Reshaping a minibinder against acyl-CoA-binding protein

This site on acyl-CoA-binding protein posed a mixed chemical problem. Leucines, valines and tyrosines lay among lysines and acidic side chains, so a binder had to cover nonpolar surface while accommodating charges that are costly to remove from water.

Target sequence: MSDLKTQFDEAVNYIQTAEGDFKPSNELKLEFYALYKQATEGDVSGKKPGMLDVVGRAKYNAWEEKKGMSSEDAMQKYIDKLESLKQG

Starting minibinder, 72 residues: SKSILKKELKEYYERLKRLIEETGYDSSNLRRAIRRAERALRNGDDEEIISILFDIVIKIEMIEDRERRKKQ

Folding the sequences together gives this model.
């Protein structure tokens, strides 16, 4: 198992199980989501959500902004972002 | 519009509750999100509804993705 993939999986689990004092902004939630999708599924795909699906469109747009980023780079950026928040 | 946001929150809130029941994933994080949704449905403004919508939708997707990976 590569150290990168293991570290990424641990960071994802940390975000998923974080307790109440970790309260990221909507923008930060979308950044983690977009990096996760880029890392695990690659470039944005699927049908763009309809305009009435406010959250779905925000998720799609955030993921689309990561288009072209490699899986490894997305994993590293996810990890780095989480670590910076834990140091603050 | 406000009625669309509230409708979406209610649908995702119900879906999260079912997903927790079906999978057994149960944490204080998930329970807090459910309580926030319940409050927002009763008397939340648009900002709070949007905030908890983002949280719940992402939580659902992450749980579903985890379940999908367990079956592979």
């Amino acid at each position: 198992m590569s150290d990168l993939k293991t570290q990424f999986d641990e960071a994802v689990n940390y975000i998923q199980t974080a307790e109440g004092d970790f309260k990221p902004s909507n923008e930060l939630k979308l950044e983690f989501y977009a990096l996760y999708k880029q890392a695990t599924e690659g470039d944005v795909s699927g049908k763009k959500p309809g305009m009435l699906d406010v959250v779905g469109r925000a998720k799609y747009n955030a993921w689309e902004e990561k288009k072209g980023m490699s899986s490894e780079d997305a994993m590293q950026k996810y990890i780095d972002k989480l670590e910076s928040l834990k140091q603050g | 519009s406000k009625s669309i946001l509230k409708k979406e929150l209610k649908e995702y809130y119900e879906r999260l509750k079912r997903l927790i029941e079906e999978t057994g994933y149960d944490s204080s994080n998930l329970r807090r999100a459910i309580r926030r949704a319940e409050r927002a449905l009763r008397n939340g403004d648009d900002e709070e509804i949007i905030s908890i919508l983002f949280d719940i939708v992402i939580k659902i997707e992450m749980i579903e993705d985890r379940e999908r990976r367990k079956k592979q």

All structures and binding changes were predicted by computation, and none was checked by measurement.

The binder's third helix supplied most of the starting interface. Its Phe54, Val57 and Ile58 covered a patch including target Leu30, Tyr33 and Val55, while its Glu61 paired with target Lys37 and Lys59. Each mutant was built on the running best, initially this design, and all substitutions were in the binder.

In the M62E and K71R mutant, predicted recognition of the target was poorer, so the starting design stayed. Binder Met62 had rested against target Gln16 and Tyr36, whereas binder Lys71 had no stable contact. The mutant could not be placed reliably, leaving no new contacts to explain the result.

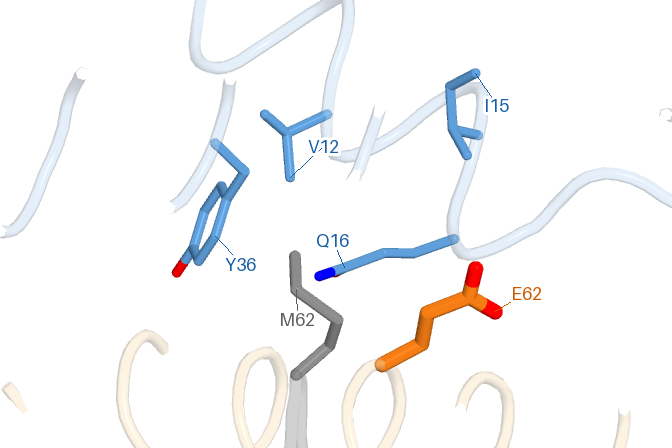
M62E near target Gln16 and Tyr36, with the old side chain in gray, the new one in orange and target residues in blue. Here and below, any dashes link polar atoms that lie close in one sampled model; only those that persist from model to model count as bonds in the text.

K6R with V57S amounted to a large predicted improvement and became the running best. Binder Val57 had packed against target Val55 and Lys59; serine instead hydrogen-bonded to that lysine, plausibly suiting its charged tip. Binder Ser51 and Arg66 gained hydrogen bonds to target Asn26 and Gln16, respectively. Position 6 stayed off the interface, although its contribution was not isolated.

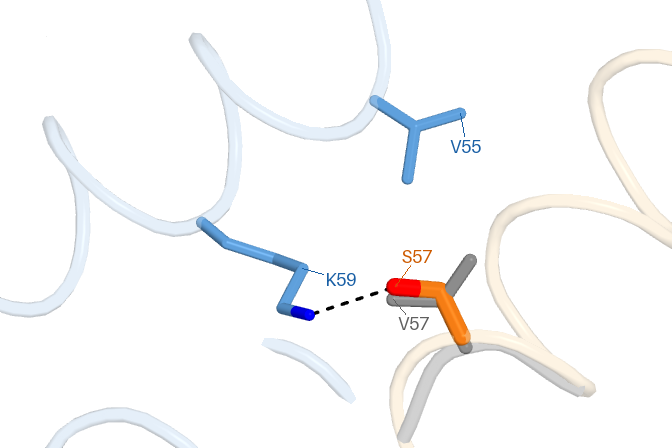
V57S beside target Val55 and Lys59.

Within the binder, I50T and D65K did not appreciably alter predicted affinity, and neither was kept. Lysine turned a like-charge encounter with target Glu41 into a salt bridge, while position 50 remained marginal. However, the binder shifted and lost hydrogen bonds to target Glu19 and Asn26, which may have cancelled the gain.

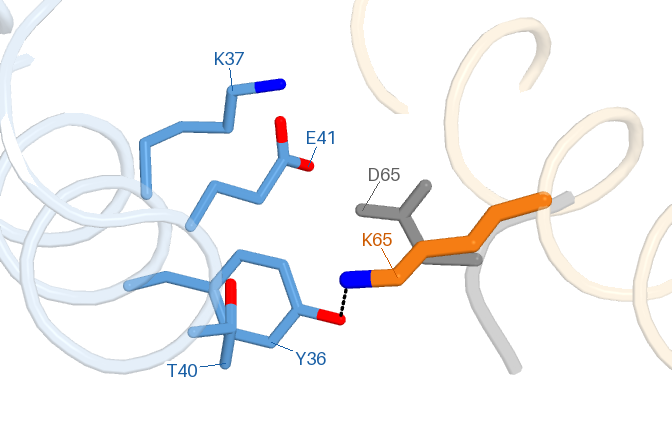
D65K with target Tyr36, Thr40 and Glu41.

What F54L, D55E and M62E did was boost predicted binding, and all three were carried forward. Binder Leu54 retained the phenylalanine's partners and added target Lys59, while binder Glu55 preserved the salt bridge to target Lys29. Binder Glu62 touched target Gln16 but no longer Tyr36. M62E had now appeared in both a loss and a gain, so the accompanying residues evidently mattered.

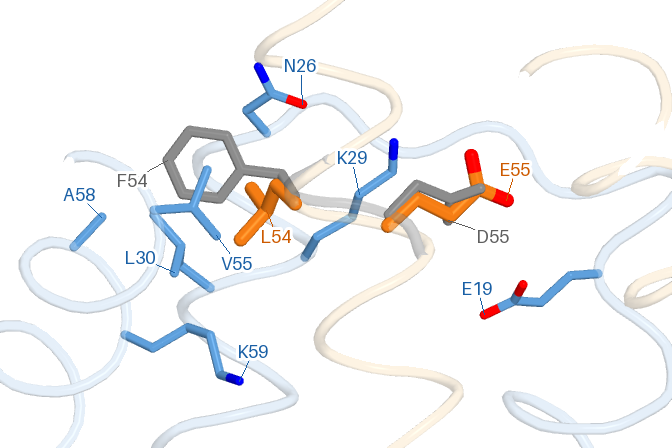
F54L and D55E among target Asn26, Lys29, Leu30, Val55 and Lys59.

In the Y25K and R36Q mutant, predicted recognition was intact but no better, and the running best stood. Neither position, one in a loop and one in the second helix, held a steady target contact before or after.

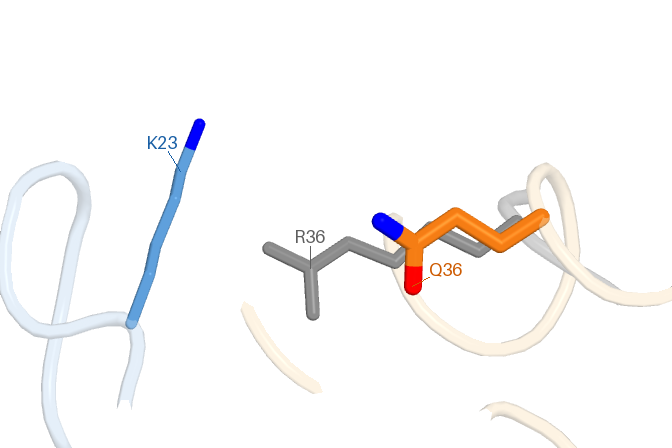
R36Q with target Lys23.

The prediction for Y12T, N29K and D65I was an improvement, giving a new running best. Binder Ile65 removed a negative charge near target Glu41 and packed against that residue and Tyr36, while binder Arg68 gained a salt bridge to the same glutamate. Relief of repulsion plausibly helped. However, binder position 29 also moved its hydrogen bond from the backbone of target Gln16 to that of Ile15, so credit could not be assigned. Position 12 made no lasting contact.

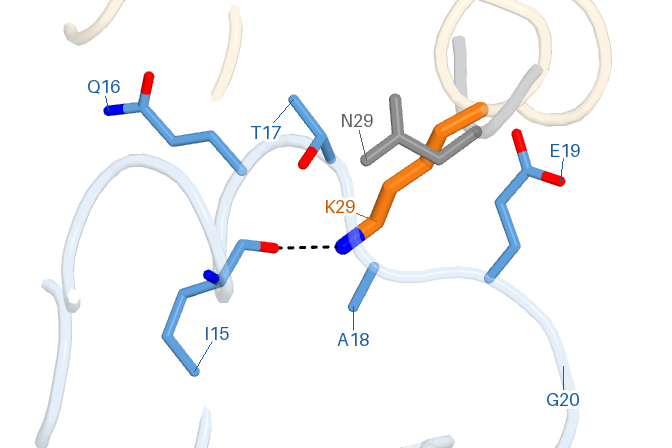
N29K beside target Ile15, Gln16, Thr17 and Ala18.

Together, L54I, E55Q and I65V greatly decreased predicted affinity and were dropped. Binder Gln55 still touched target Lys29 but could not form a salt bridge, and the shorter Val65 only grazed target Tyr36. Binder Ile54 lost target Lys59 while gaining target Lys29. Any of these third-helix changes could have contributed.

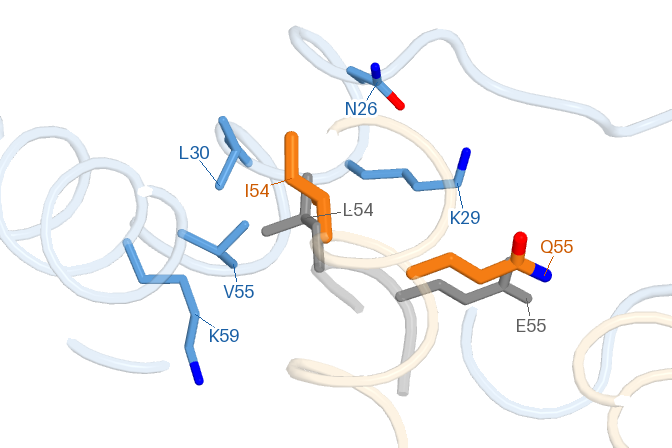
L54I and E55Q near target Lys29, Leu30 and Lys59.

What I52S and E61D did was strengthen modelled binding, and both were kept. Binder Asp61 maintained the hydrogen bond to target Tyr33 and the salt bridge to target Lys59, but gave up target Lys37. Binder Glu55 also lost its salt bridge, and position 52 had no steady partner. The shorter acid may have fitted better, but the contacts did not explain the gain.

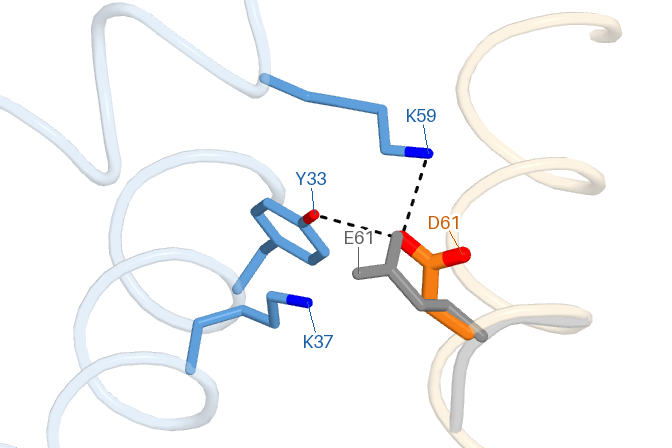
E61D with target Tyr33, Lys37 and Lys59.

In the Y25M and I58P mutant, computed recognition was far poorer, and the pair was discarded. Binder Ile58 had lain against target Lys29 and Tyr33; proline met target Tyr36 in a shifted complex that lacked several earlier hydrogen bonds. Proline has no backbone amide hydrogen and probably disturbed the third helix. Binder position 25 lost only a glancing contact with target Gln16.

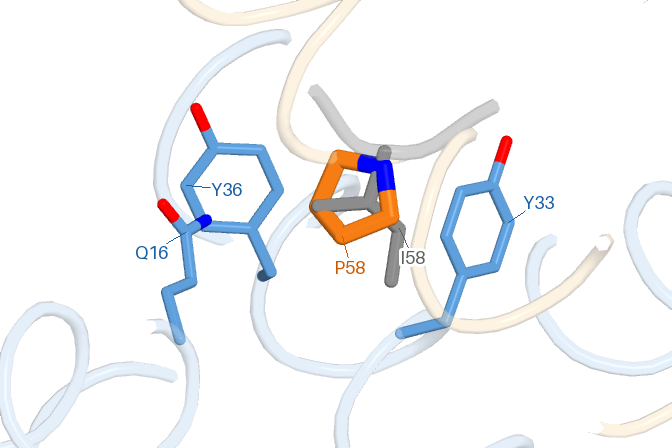
I58P near target Tyr33 and Tyr36, with the old binder laid onto the new pose.

E8Q, L54Y and I58T added up to a large predicted setback and were not kept. No dependable complex emerged. Removing the binder's charge near target Asp53 looked harmless, but a bulky phenol at 54 and a small polar side chain at 58 may have spoiled the central packing.

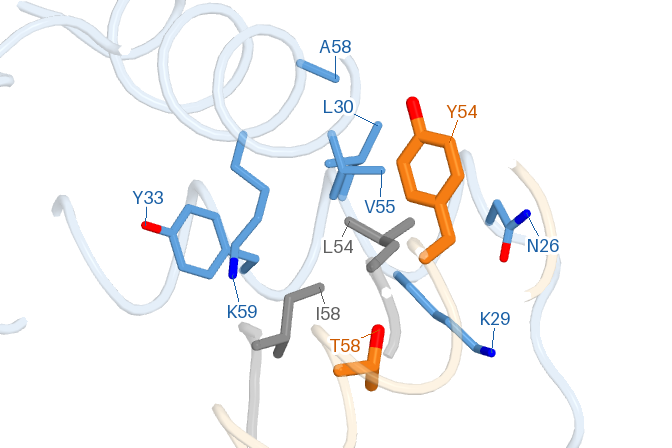
L54Y and I58T among target Leu30, Tyr33 and Val55.

The E8Y, L54Q and R69Q substitutions sharply decreased expected affinity, leaving the running best in place. Binder Tyr8 leaned on target Asp53, and position 69 remained peripheral. Binder Gln54 hydrogen-bonded to the backbone of target Asn26 but lost target Lys59. Placing an amide against target Leu30 and Val55 may have cost more in shed water than the bond repaid.

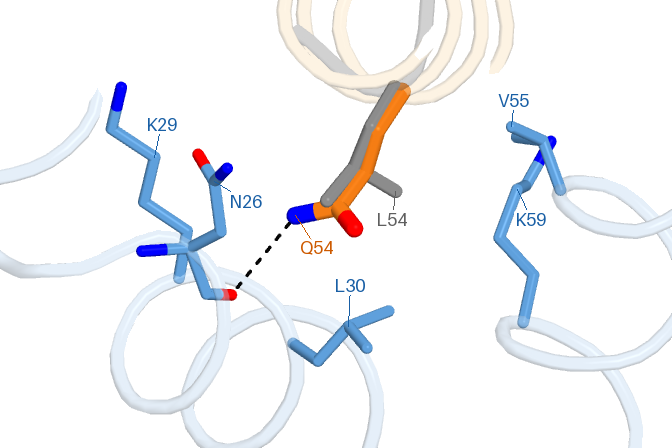
L54Q with target Asn26, Leu30 and Val55.

What L54F and E62D did was greatly reduce predicted binding, so neither was retained. The mutant had no trustworthy bound arrangement. Phenylalanine had been accommodated in the starting design, which suggested either that it fitted the altered interface less well or that aspartate was too short to reach target Gln16 and Tyr36.

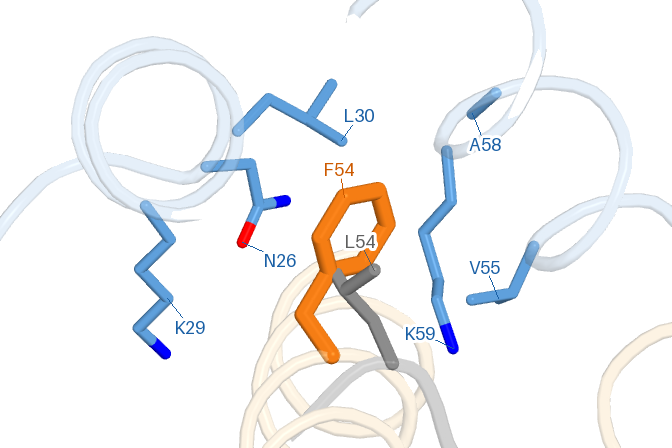
L54F near target Leu30, Val55 and Ala58.

In the I58P and R68Q mutant, predicted recognition was much poorer, and the running best held. The binder's placement was too uncertain to give contacts. Proline again threatened the helix, while glutamine removed the charge with which binder Arg68 had paired with target Glu41.

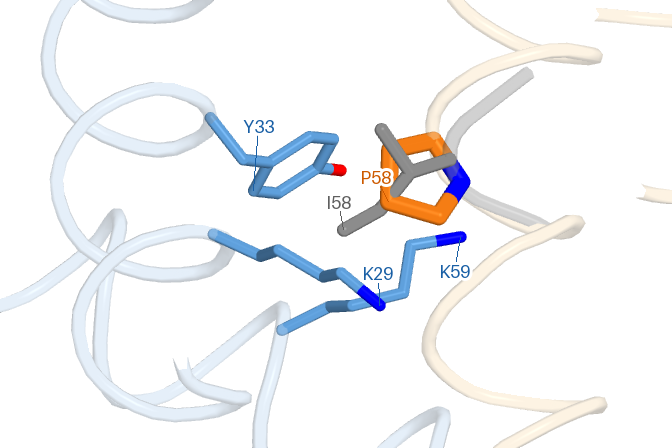
I58P near target Lys29, Tyr33 and Lys59, with the mutant laid onto the earlier design's pose.

The computed verdict on L53M, R66Q and R69Q was a setback, and they were left behind. Binder Met53 kept the contact with target Val55, binder Gln66 gained a hydrogen bond to target Gln16, and position 69 stayed marginal. Binder Ile65 lost its packing against target Thr40, but the contacts offered little other explanation.

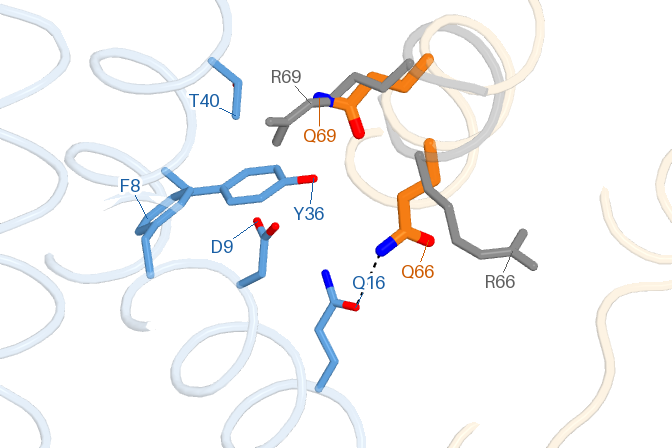
R66Q and R69Q with target Gln16, Tyr36 and Thr40.

Within the binder, E21K, I49A and I60V increased predicted affinity, and this mutant became the running best. None of these positions touched the target steadily before or after. Elsewhere, binder Ile4 and Glu8 settled against target Leu52, while binder Leu53 eased away from target Val55. The benefit was presumably indirect, perhaps through how the helices sat together.

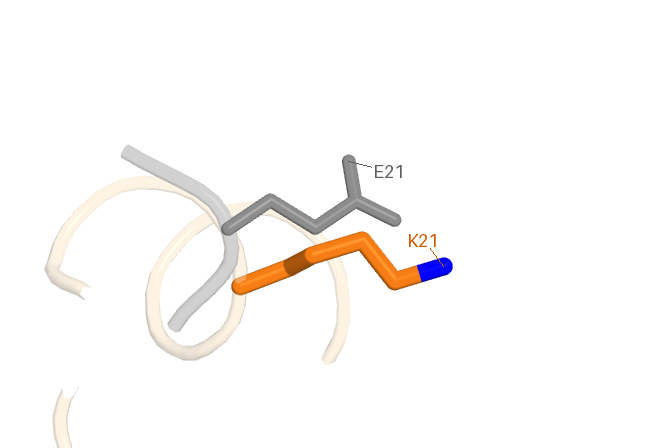
E21K, with the old binder laid onto the new pose and no target residue near enough to draw.

What R32W, L53Q and E62G did was cut modelled binding severely, and they were rejected. Tryptophan abolished the salt bridge from binder Arg32, in the second helix, to target Glu19. Glycine gave up most of the packing against target Gln16 and Tyr36 and may have loosened the helix. Position 53 only brushed target Val55 either way.

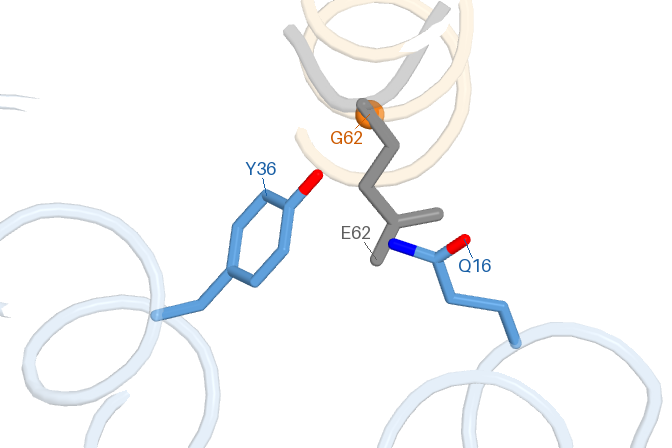
E62G beside target Gln16 and Tyr36.

In the L19R, I34L and R42K mutant, predicted recognition was essentially unchanged, and the substitutions were not adopted. These positions in the first two helices had no persistent target partners in either form.

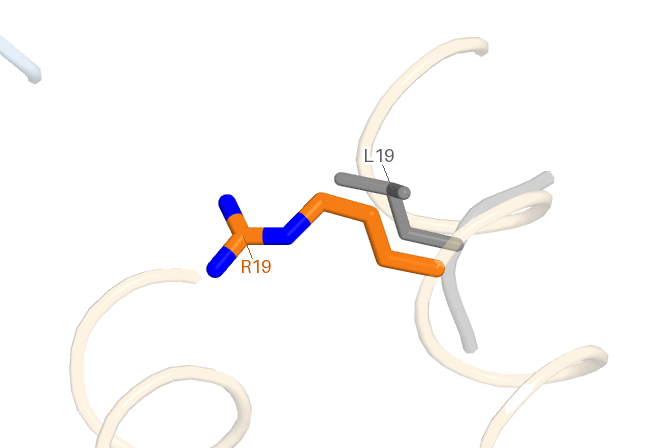
L19R, with no target residue close enough to show.

S57G, K59E and D61I came out as a large predicted setback and were set aside. No reliable complex was obtained. Binder Ser57 and Asp61 had both engaged target Lys59, and the aspartate also hydrogen-bonded to target Tyr33. Glycine and isoleucine lack the polar side chains for this, a likely cause, although the charge reversal at binder Lys59, which had skimmed target Gln16, could have contributed.

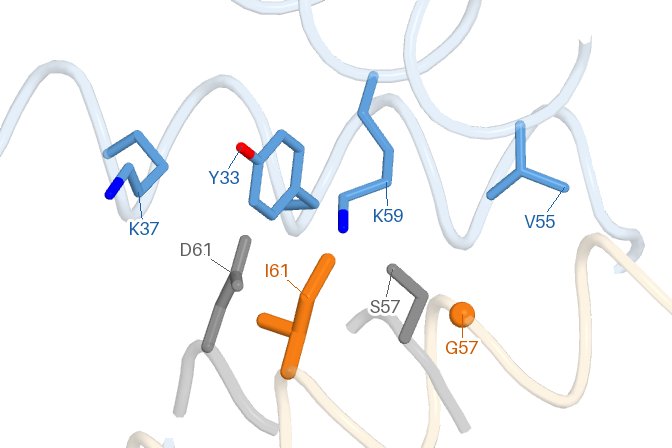
D61I and S57G with target Tyr33, Lys37 and Lys59.

The overall best combined K6R, Y12T, E21K, N29K, I49A, I52S, F54L, D55E, V57S, I60V, E61D, M62E and D65I. It was predicted to bind far better than the start, with a confidently modelled interface.

Final sequence: SKSILRKELKETYERLKRLIKETGYDSSKLRRAIRRAERALRNGDDEEAISSLLEISIKVDEIEIRERRKKQ

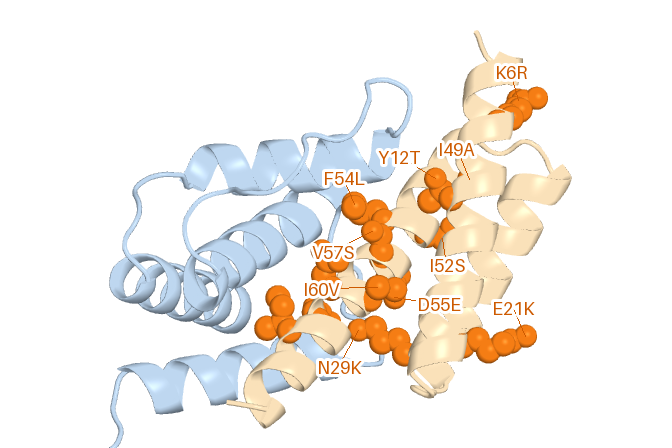
The whole final complex, with the target in pale blue, the binder in pale orange and side chains that differ from the start as orange spheres.

The predictions favored an intact third helix mixing aliphatic and polar side chains, although grouped substitutions left each individual preference an inference. Binder Leu54 and Ile58 covered the patch around target Leu30, Tyr33 and Val55, and binder Ile65 covered target Tyr36 and Thr40. Short polar side chains, binder Ser57 and Asp61, suited target Lys59, while position 62 appeared to need enough length to reach target Gln16 and Tyr36. Around this core, binder Arg32, Glu55 and Arg68 met opposite charges on target Glu19, Lys29 and Glu41, respectively, and binder Ser51 hydrogen-bonded to target Asn26. The predictions disfavored mutants with proline or glycine in this helix, polar replacements at 54 or 58, or uncharged residues in place of the binder's salt-bridging ones.